Variants of a nanobody against the B12-binding domain of corrinoid protein DSY3155

The starting design was a 124-residue nanobody modeled against the B12-binding domain of corrinoid protein DSY3155 from Desulfitobacterium hafniense. Its CDR3 ran along a target strand, while CDR1, CDR2 and part of the framework covered neighboring helices. All structures and binding outcomes were computed rather than measured.

Target sequence: KGKIVLGTVEGDIHDIGKNITGAMFTAAGYKVIDLGTDIKAEGFVAKAQEVGADIIGASALLTTTMIKQKELIEYLKEKNLRDSYKVLVGGGPTSQVWADEIGADGWAETADDAVELANKILGK

Starting nanobody: DVQLVESGGGLVQAGGSLRLSCAASGFTFYDYLMYWGRQAPGKGREWVSGIEANSDPAAYASSVKGRFTISRDNAKNTLYLQMNNLKPEDTALYYCARISKEPIDGPRVFVIHWGQGTQVTVSS

A model of the two together, with the target as the first chain:
């Protein structure tokens, strides 16, 4: 159904919501590659390239780490890869306004929303 | 090795309640994210609820939030789903699942072990 690379951004070690979201994606038929926590933008992109991911999912649970989601999108632009991947963002301090501001492809408030969003974004 | 055996399903009138159980064996139950899914006739598999082993509680599909409660008894290696105010659209085969992260060809992926399922039928 598609491949998702999922992780929590650099400086952030919260993974409970990420794990539930990853499980929901897996139950929906996606192959989900878990990067874990404290993942730099380069790590997200390197793994996405290695496995041929369709979606990069980045979680941030602190207002101080949300900026790392923006850095991920900027990194993709710098590498001329932004159009190669759909970027979904989530986590407690994030919002649709934030996702729009950083140029993400979507924002998910809940694990249920994340699955529906991925389906919509990939035309599934 | 991993065994998940669901029970507690049955026929119930709309507005009624059921409590599903999932007996787990072959692994260290309290270390794992546990999950309930369901599959209605003629439809794809849908997530219902998930629960981590630690203090963070559950996530729920929007369709069941406020009506269903996931819980676990780690001493008895048992996962539960309390279903209240049941509706005909809740009719489905309900599955218990263990979710793990396995190194497959290098990257860790989410892997789901499913039970056989227990049938819940809600009459109008």
């Amino acid at each position: 159904k598609g491949k998702i690379v999922l992780g929590t951004v650099e400086g952030d070690i919260h993974d409970i919501g990420k794990n539930i979201t990853g499980a929901m994606f897996t139950a929906a038929g996606y192959k989900v590659i878990d990067l874990g926590t404290d993942i730099k933008a380069e790590g997200f992109v390197a793994k996405a390239q290695e496995v041929g991911a369709d979606i990069i999912g980045a979680s941030a649970l602190l207002t101080t780490t949300m900026i790392k989601q923006k850095e991920l999108i900027e990194y993709l632009k710098e590498k001329n890869l932004r159009d190669s991947y759909k970027v979904l963002v989530g986590g407690g301090p994030t919002s649709q306004v934030w996702a729009d501001e950083i140029g993400a492809d979507g924002w998910a408030e809940t694990a249920d929303d994340a699955v529906e969003l991925a389906n919509k974004i990939l035309g599934k | 090795d991993v065994q998940l055996v669901e029970s507690g399903g049955g026929l119930v009138q709309a507005g009624g309640s059921l409590r599903l159980s999932c007996a787990a064996s072959g692994f260290t139950f309290y270390d794992y994210l546990m999950y309930w899914g369901r599959q209605a006739p003629g439809k794809g598999r849908e997530w219902v609820s998930g629960i981590e082993a630690n203090s963070d509680p559950a996530a729920y599909a929007s369709s069941v939030k406020g009506r269903f409660t996931i819980s676990r008894d780690n001493a008895k290696n048992t996962l539960y789903l309390q279903m209240n105010n049941l509706k005909p659209e809740d009719t489905a085969l309900y599955y218990c699942a263990r979710i793990s992260k396995e190194p497959i060809d290098g990257p860790r992926v989410f892997v789901i072990h499913w039970g056989q399922g227990t049938q819940v039928t809600v009459s109008s």

Residues are numbered sequentially along each chain, without an antibody numbering scheme. Binder R108 and F110 formed backbone hydrogen bonds with target D34 and V32, respectively. In the binder framework, W47 lay against target M24, A111 and D112, and W114 met target A27.

The first variant, L33->W, enlarged a CDR1 leucine that rested on target N19. It was predicted to bind less strongly than the start, which remained the working design. No reliable pose emerged, so crowding of the helix by the indole ring was only a possible explanation.

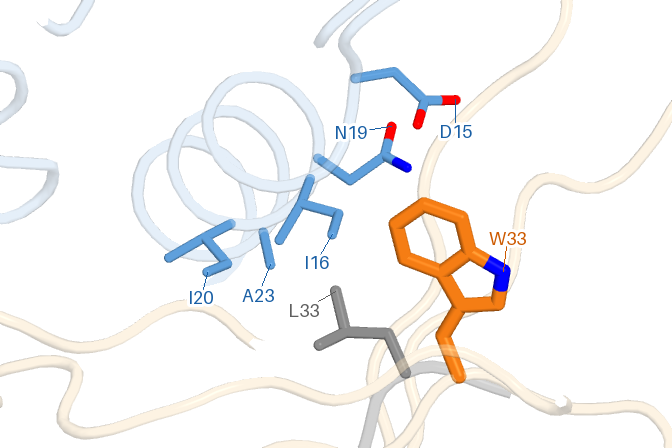
L33->W beside target D15, I16, N19, I20 and A23, with the old side chain gray, the new one orange and target residues blue. The close-ups each come from a single predicted structure, whose polar contacts are dashed; a bond that most other predictions lack is treated as absent in the text.

E52->K/I99->V/R108->P altered binder residues that contacted target I16, A23 and the D34 backbone, respectively. When these changes were modeled, the complex was greatly destabilized, and they were dropped. The pose was uncertain. Proline lacks an amide hydrogen and may have disrupted the backbone pairing, although its effect was not isolated.

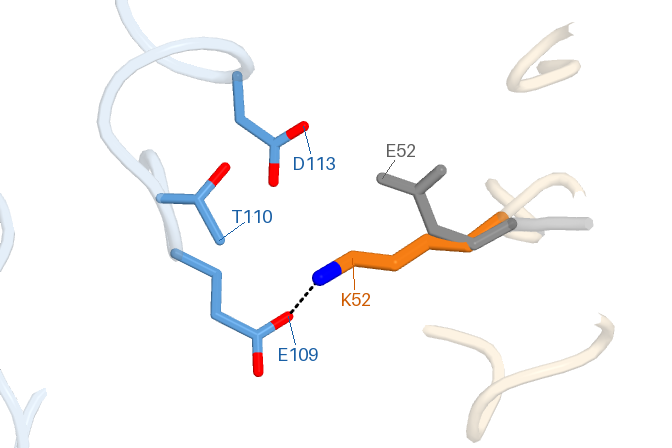
E52->K near target E109, T110 and D113, with the old binder laid onto the new pose.

K101->L removed a CDR3 lysine that formed a salt bridge with target D34 and a hydrogen bond with N19, but lay near the target's positive K18. The change left predicted binding about the same and was not kept. Leucine still touched D34, while the pose shifted and binder R108 lost its backbone bond. Relief of repulsion may have offset the lost polar contacts.

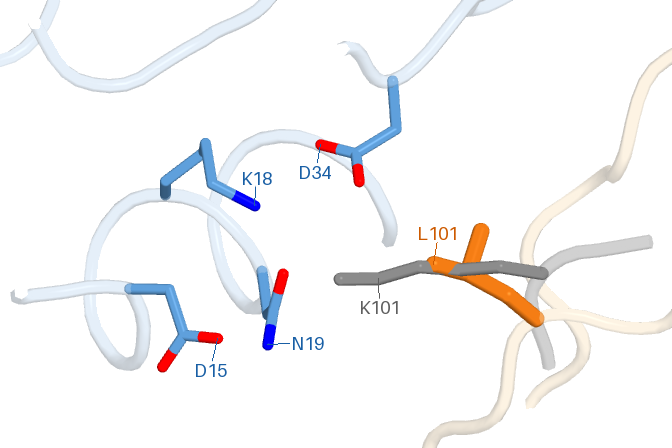
K101->L among target D15, K18, N19 and D34.

Y35->W replaced a CDR1 tyrosine that only grazed target M24 and A27. The variant was predicted to be an essentially unchanged partner for the target, and tyrosine stayed. Tryptophan packed against target A23, M24 and A27, but binder W47 lost target A111, which possibly canceled the gain.

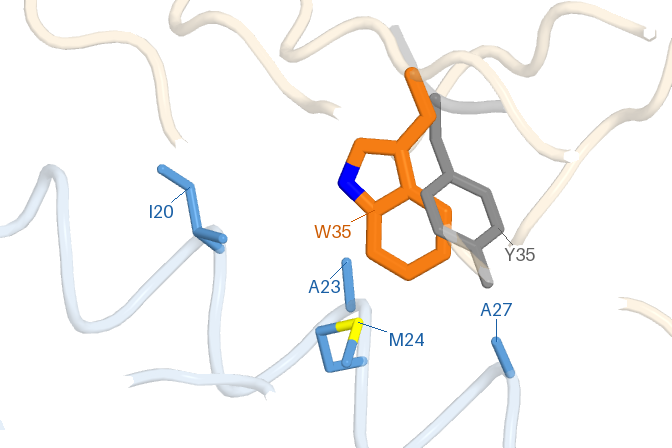
Y35->W facing target I20, A23, M24 and A27.

K101->L/P107->D/I112->L changed three CDR3 residues: the lysine at target D34, a proline against target I33 and K47, and an isoleucine on target T26 and A27. This variant was predicted to bind more strongly and became the working design. Binder D107 formed a salt bridge with K47, despite the nearby target E50. Binder L112 settled on target A23 and T26, and R108 gained a salt bridge to D34. The new charge pairs plausibly helped, but no single change could be credited.

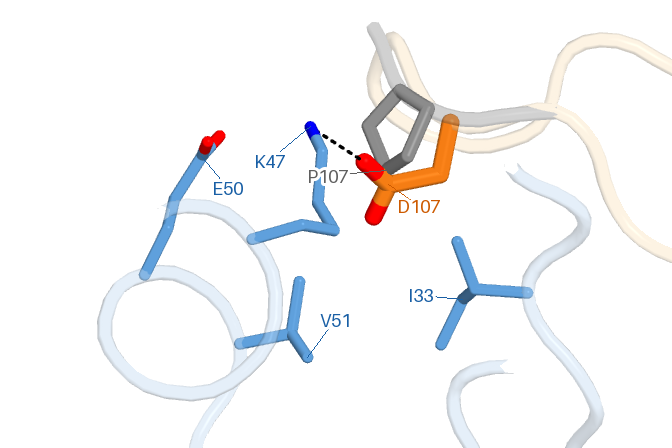
P107->D beside target I33, K47, E50 and V51.

In I51->L/I99->Y/R108->N, binder I51 had no persistent contact, I99 touched target A23, and R108 held target D34 through both backbone and side chain. The modeled complex was about as stable as before, and the set was not adopted. Binder Y99 hydrogen-bonded to target N19, whereas N108 kept only the backbone bond, so gains and losses may have balanced.

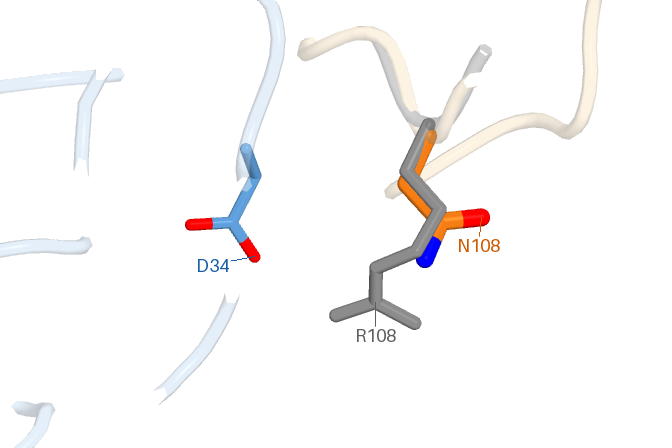
R108->N next to target D34.

L33->V/A59->F/F110->T changed the binder's leucine on target N19, its alanine on target I16, and the phenylalanine that spanned target N19, G22, V32 and D34. Together they sharply reduced predicted binding and were discarded. No dependable pose was obtained. A small polar threonine may have filled the phenylalanine's site poorly, though either other change could have contributed.

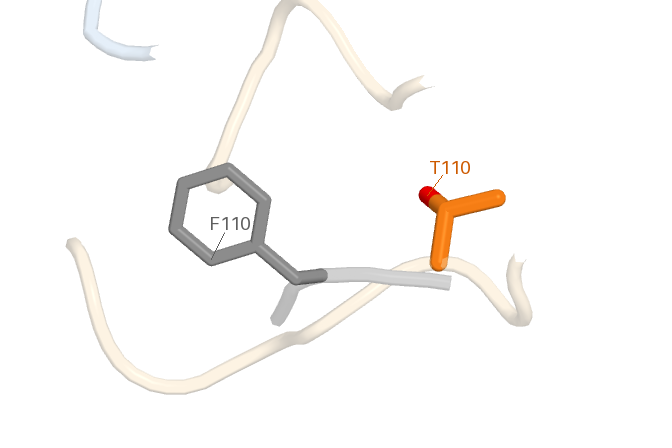
F110->T with the old binder laid onto the new pose and no target residue close enough to draw.

F110->I changed that same phenylalanine alone. The variant was predicted to be a tighter partner and was carried forward. Isoleucine gave up target N19 but retained G22, V32, D34 and the backbone bond, while binder Y35 gained packing on target I20 and A23. A compact, beta-branched hydrophobic residue probably suited the strand pairing and may have let CDR1 settle closer.

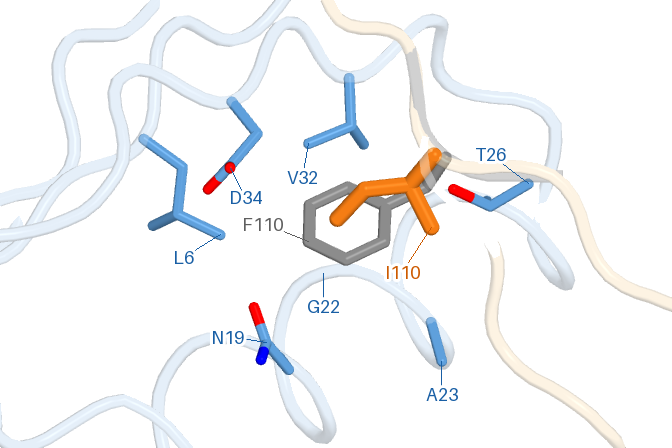
F110->I among target L6, N19, G22, A23, T26, V32 and D34.

E52->K reversed the charge of a CDR2 glutamate that touched target I16 and lay near the acidic target D15. The variant was computed to bind more strongly than the working design and replaced it. Lysine kept the I16 contact and formed a salt bridge with D15, which suggested that repulsion had given way to attraction.

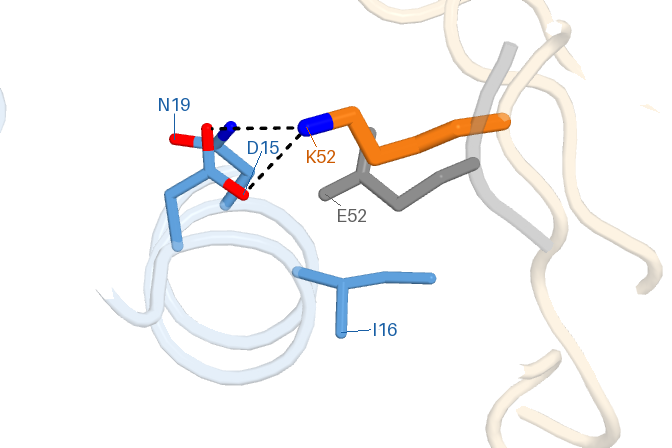
E52->K beside target D15, I16 and N19.

F29->V/P57->E/L101->K involved a phenylalanine with no lasting target contact, a proline that brushed target I16, and the leucine on target D34. When the set was modeled, the complex was stabilized, and all three changes were kept. Binder K101 regained its bonds to target N19 and D34. In the framework, R45 hydrogen-bonded to the backbone of target A27 and E46 met target D112. These added contacts may have accounted for the gain, which could not be assigned to one change.

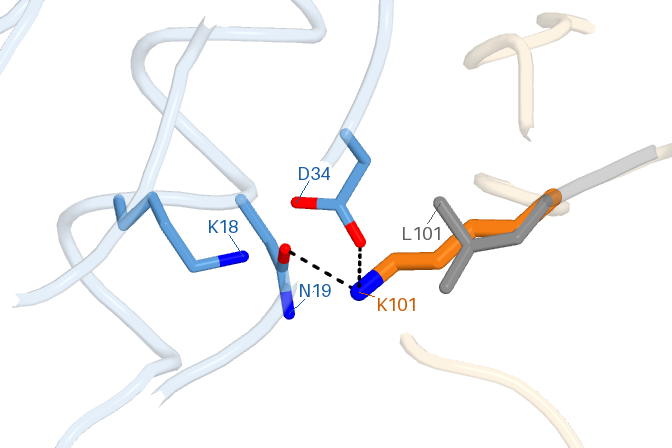
L101->K near target K18, N19 and D34.

K52->E/I99->V/K101->L removed the lysines paired with target D15 and D34 and shortened the isoleucine on target A23. In this binder, the combination boosted predicted binding, and it became the working design. Binder E52 now hydrogen-bonded to target H14 and N19, while V99 still touched A23 and L101 touched D34. Binder L33, E57 and I110 gained packing on target I20, I16 and T26, respectively. Glutamate had found different partners than before, so the preferred charge at position 52 appeared to depend on its surroundings.

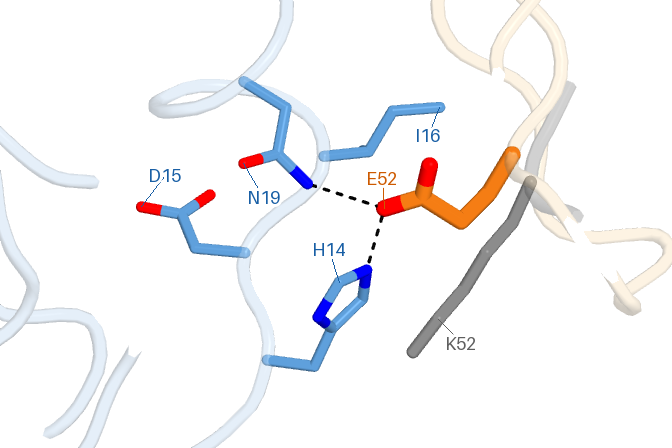
K52->E among target H14, D15, I16 and N19.

V109->L lengthened a CDR3 valine lying on target K31. The variant was predicted to be a looser partner, and valine was retained. Leucine still touched K31, but binder E52 lost its contacts with target H14 and I16. Valine's greater preference for an extended backbone may have helped to position the whole binder.

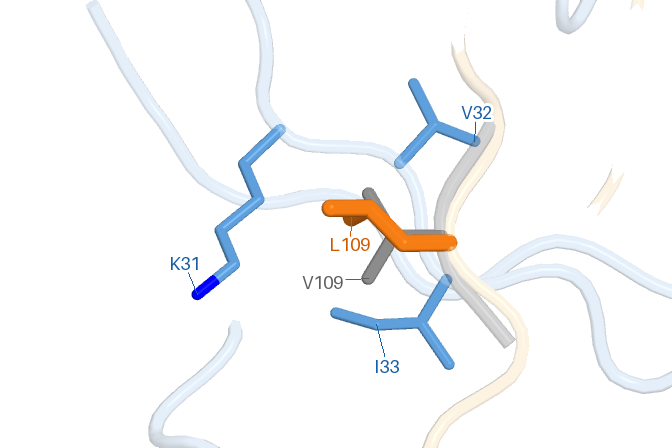
V109->L along target K31, V32 and I33.

Y35->F/A58->Y/R108->V altered the tyrosine on target A23 and M24, an alanine at the edge of target I16, and the arginine paired with target D34. The variant was predicted to bind far less strongly and was set aside. Binder F35 kept its packing and Y58 added little. Binder V108 held the backbone bond without the salt bridge, and E52 lost target H14. That salt bridge had been lost at little net cost in the R108->N variant, so it was unlikely to be the whole explanation.

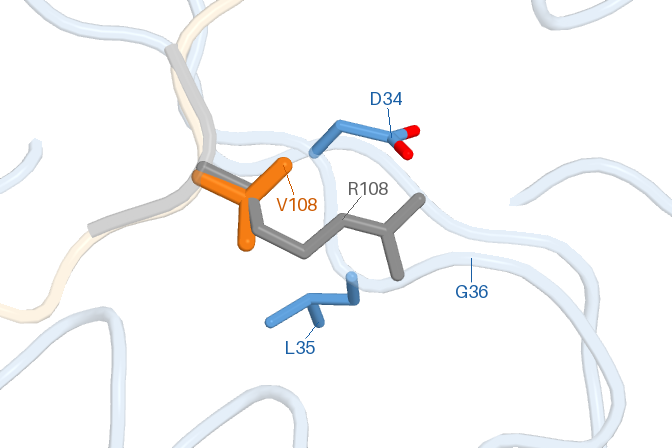
R108->V beside target D34, L35 and G36.

E57->D/D107->P/I110->L changed the glutamate on target I16, the aspartate at target I33 and K47, and the isoleucine against target G22, T26, V32 and D34. The modeled complex was greatly destabilized, and the working design stood. Binder D57 scarcely reached I16, P107 made no stable contact, and L110 lost T26 and D34. Losses at the three sites probably added up.

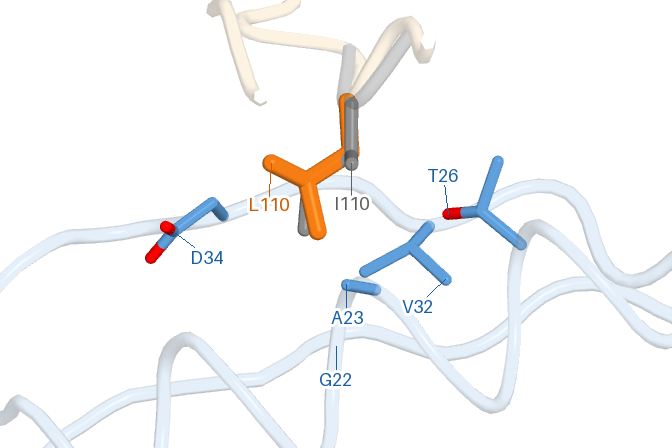
I110->L among target G22, A23, T26, V32 and D34.

Y30->R/D105->N/V111->E changed three binder residues that had no consistent contact with the target. The set sharply reduced predicted binding and was not kept. The new residues made no steady contact either, but binder L33 lost target I16, Y35 lost target M24, and E52 lost its hydrogen bond to target H14. Direct contacts did not explain the result, and an effect on loop shape was one possibility.

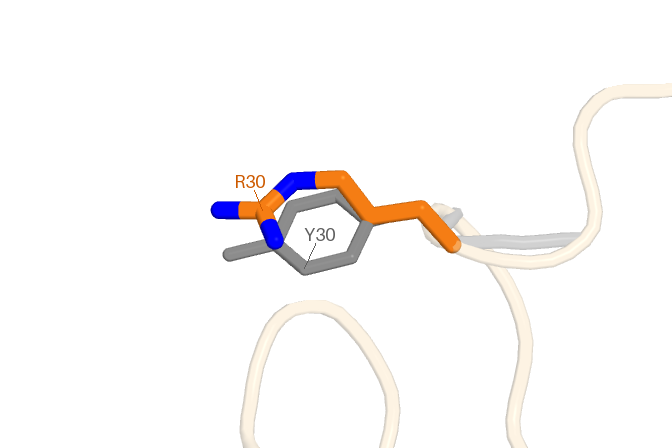
Y30->R, with no target residue close enough to draw.

The best design overall was the one produced by K52->E/I99->V/K101->L. It differed from the start by F29->V/P57->E/I99->V/K101->L/P107->D/F110->I/I112->L and was predicted to bind far more strongly, with a confidently modeled interface.

Final nanobody: DVQLVESGGGLVQAGGSLRLSCAASGFTVYDYLMYWGRQAPGKGREWVSGIEANSDEAAYASSVKGRFTISRDNAKNTLYLQMNNLKPEDTALYYCARVSLEPIDGDRVIVLHWGQGTQVTVSS

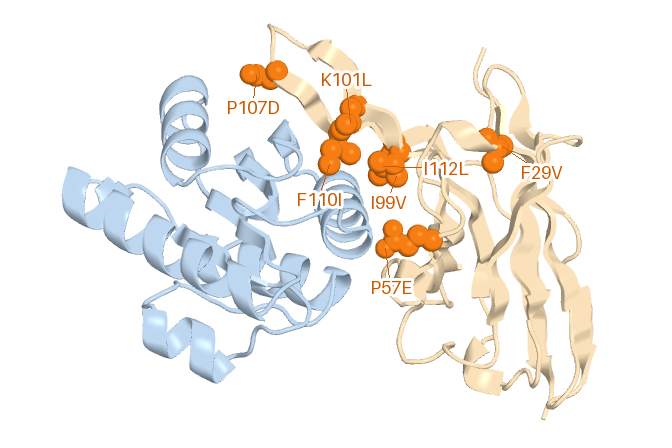
The final complex, with the target pale blue, the binder pale orange and side chains that differ from the start as orange spheres.

Against this target, the predictions favored a CDR3 whose backbone paired with target D34 and V32 through binder positions 108 and 110, with beta-branched valine at 109 and isoleucine at 110. In the best design, salt bridges from binder D107 to target K47 and from binder R108 to target D34 supported that pairing. Binder L33, Y35, W47, V99 and L112 supplied a largely hydrophobic surface for the helical target residues from I16 to A27. Binder position 52 was best served by a charged residue with a partner, either lysine at target D15 or glutamate at target H14 and N19, while position 101 accepted lysine or leucine.

The predictions disfavored tryptophan at binder position 33 and leucine at 109. Proline or valine at 108, threonine or leucine at 110, and charge changes at 30, 105 and 111 also warranted caution, although each was tested only alongside other changes.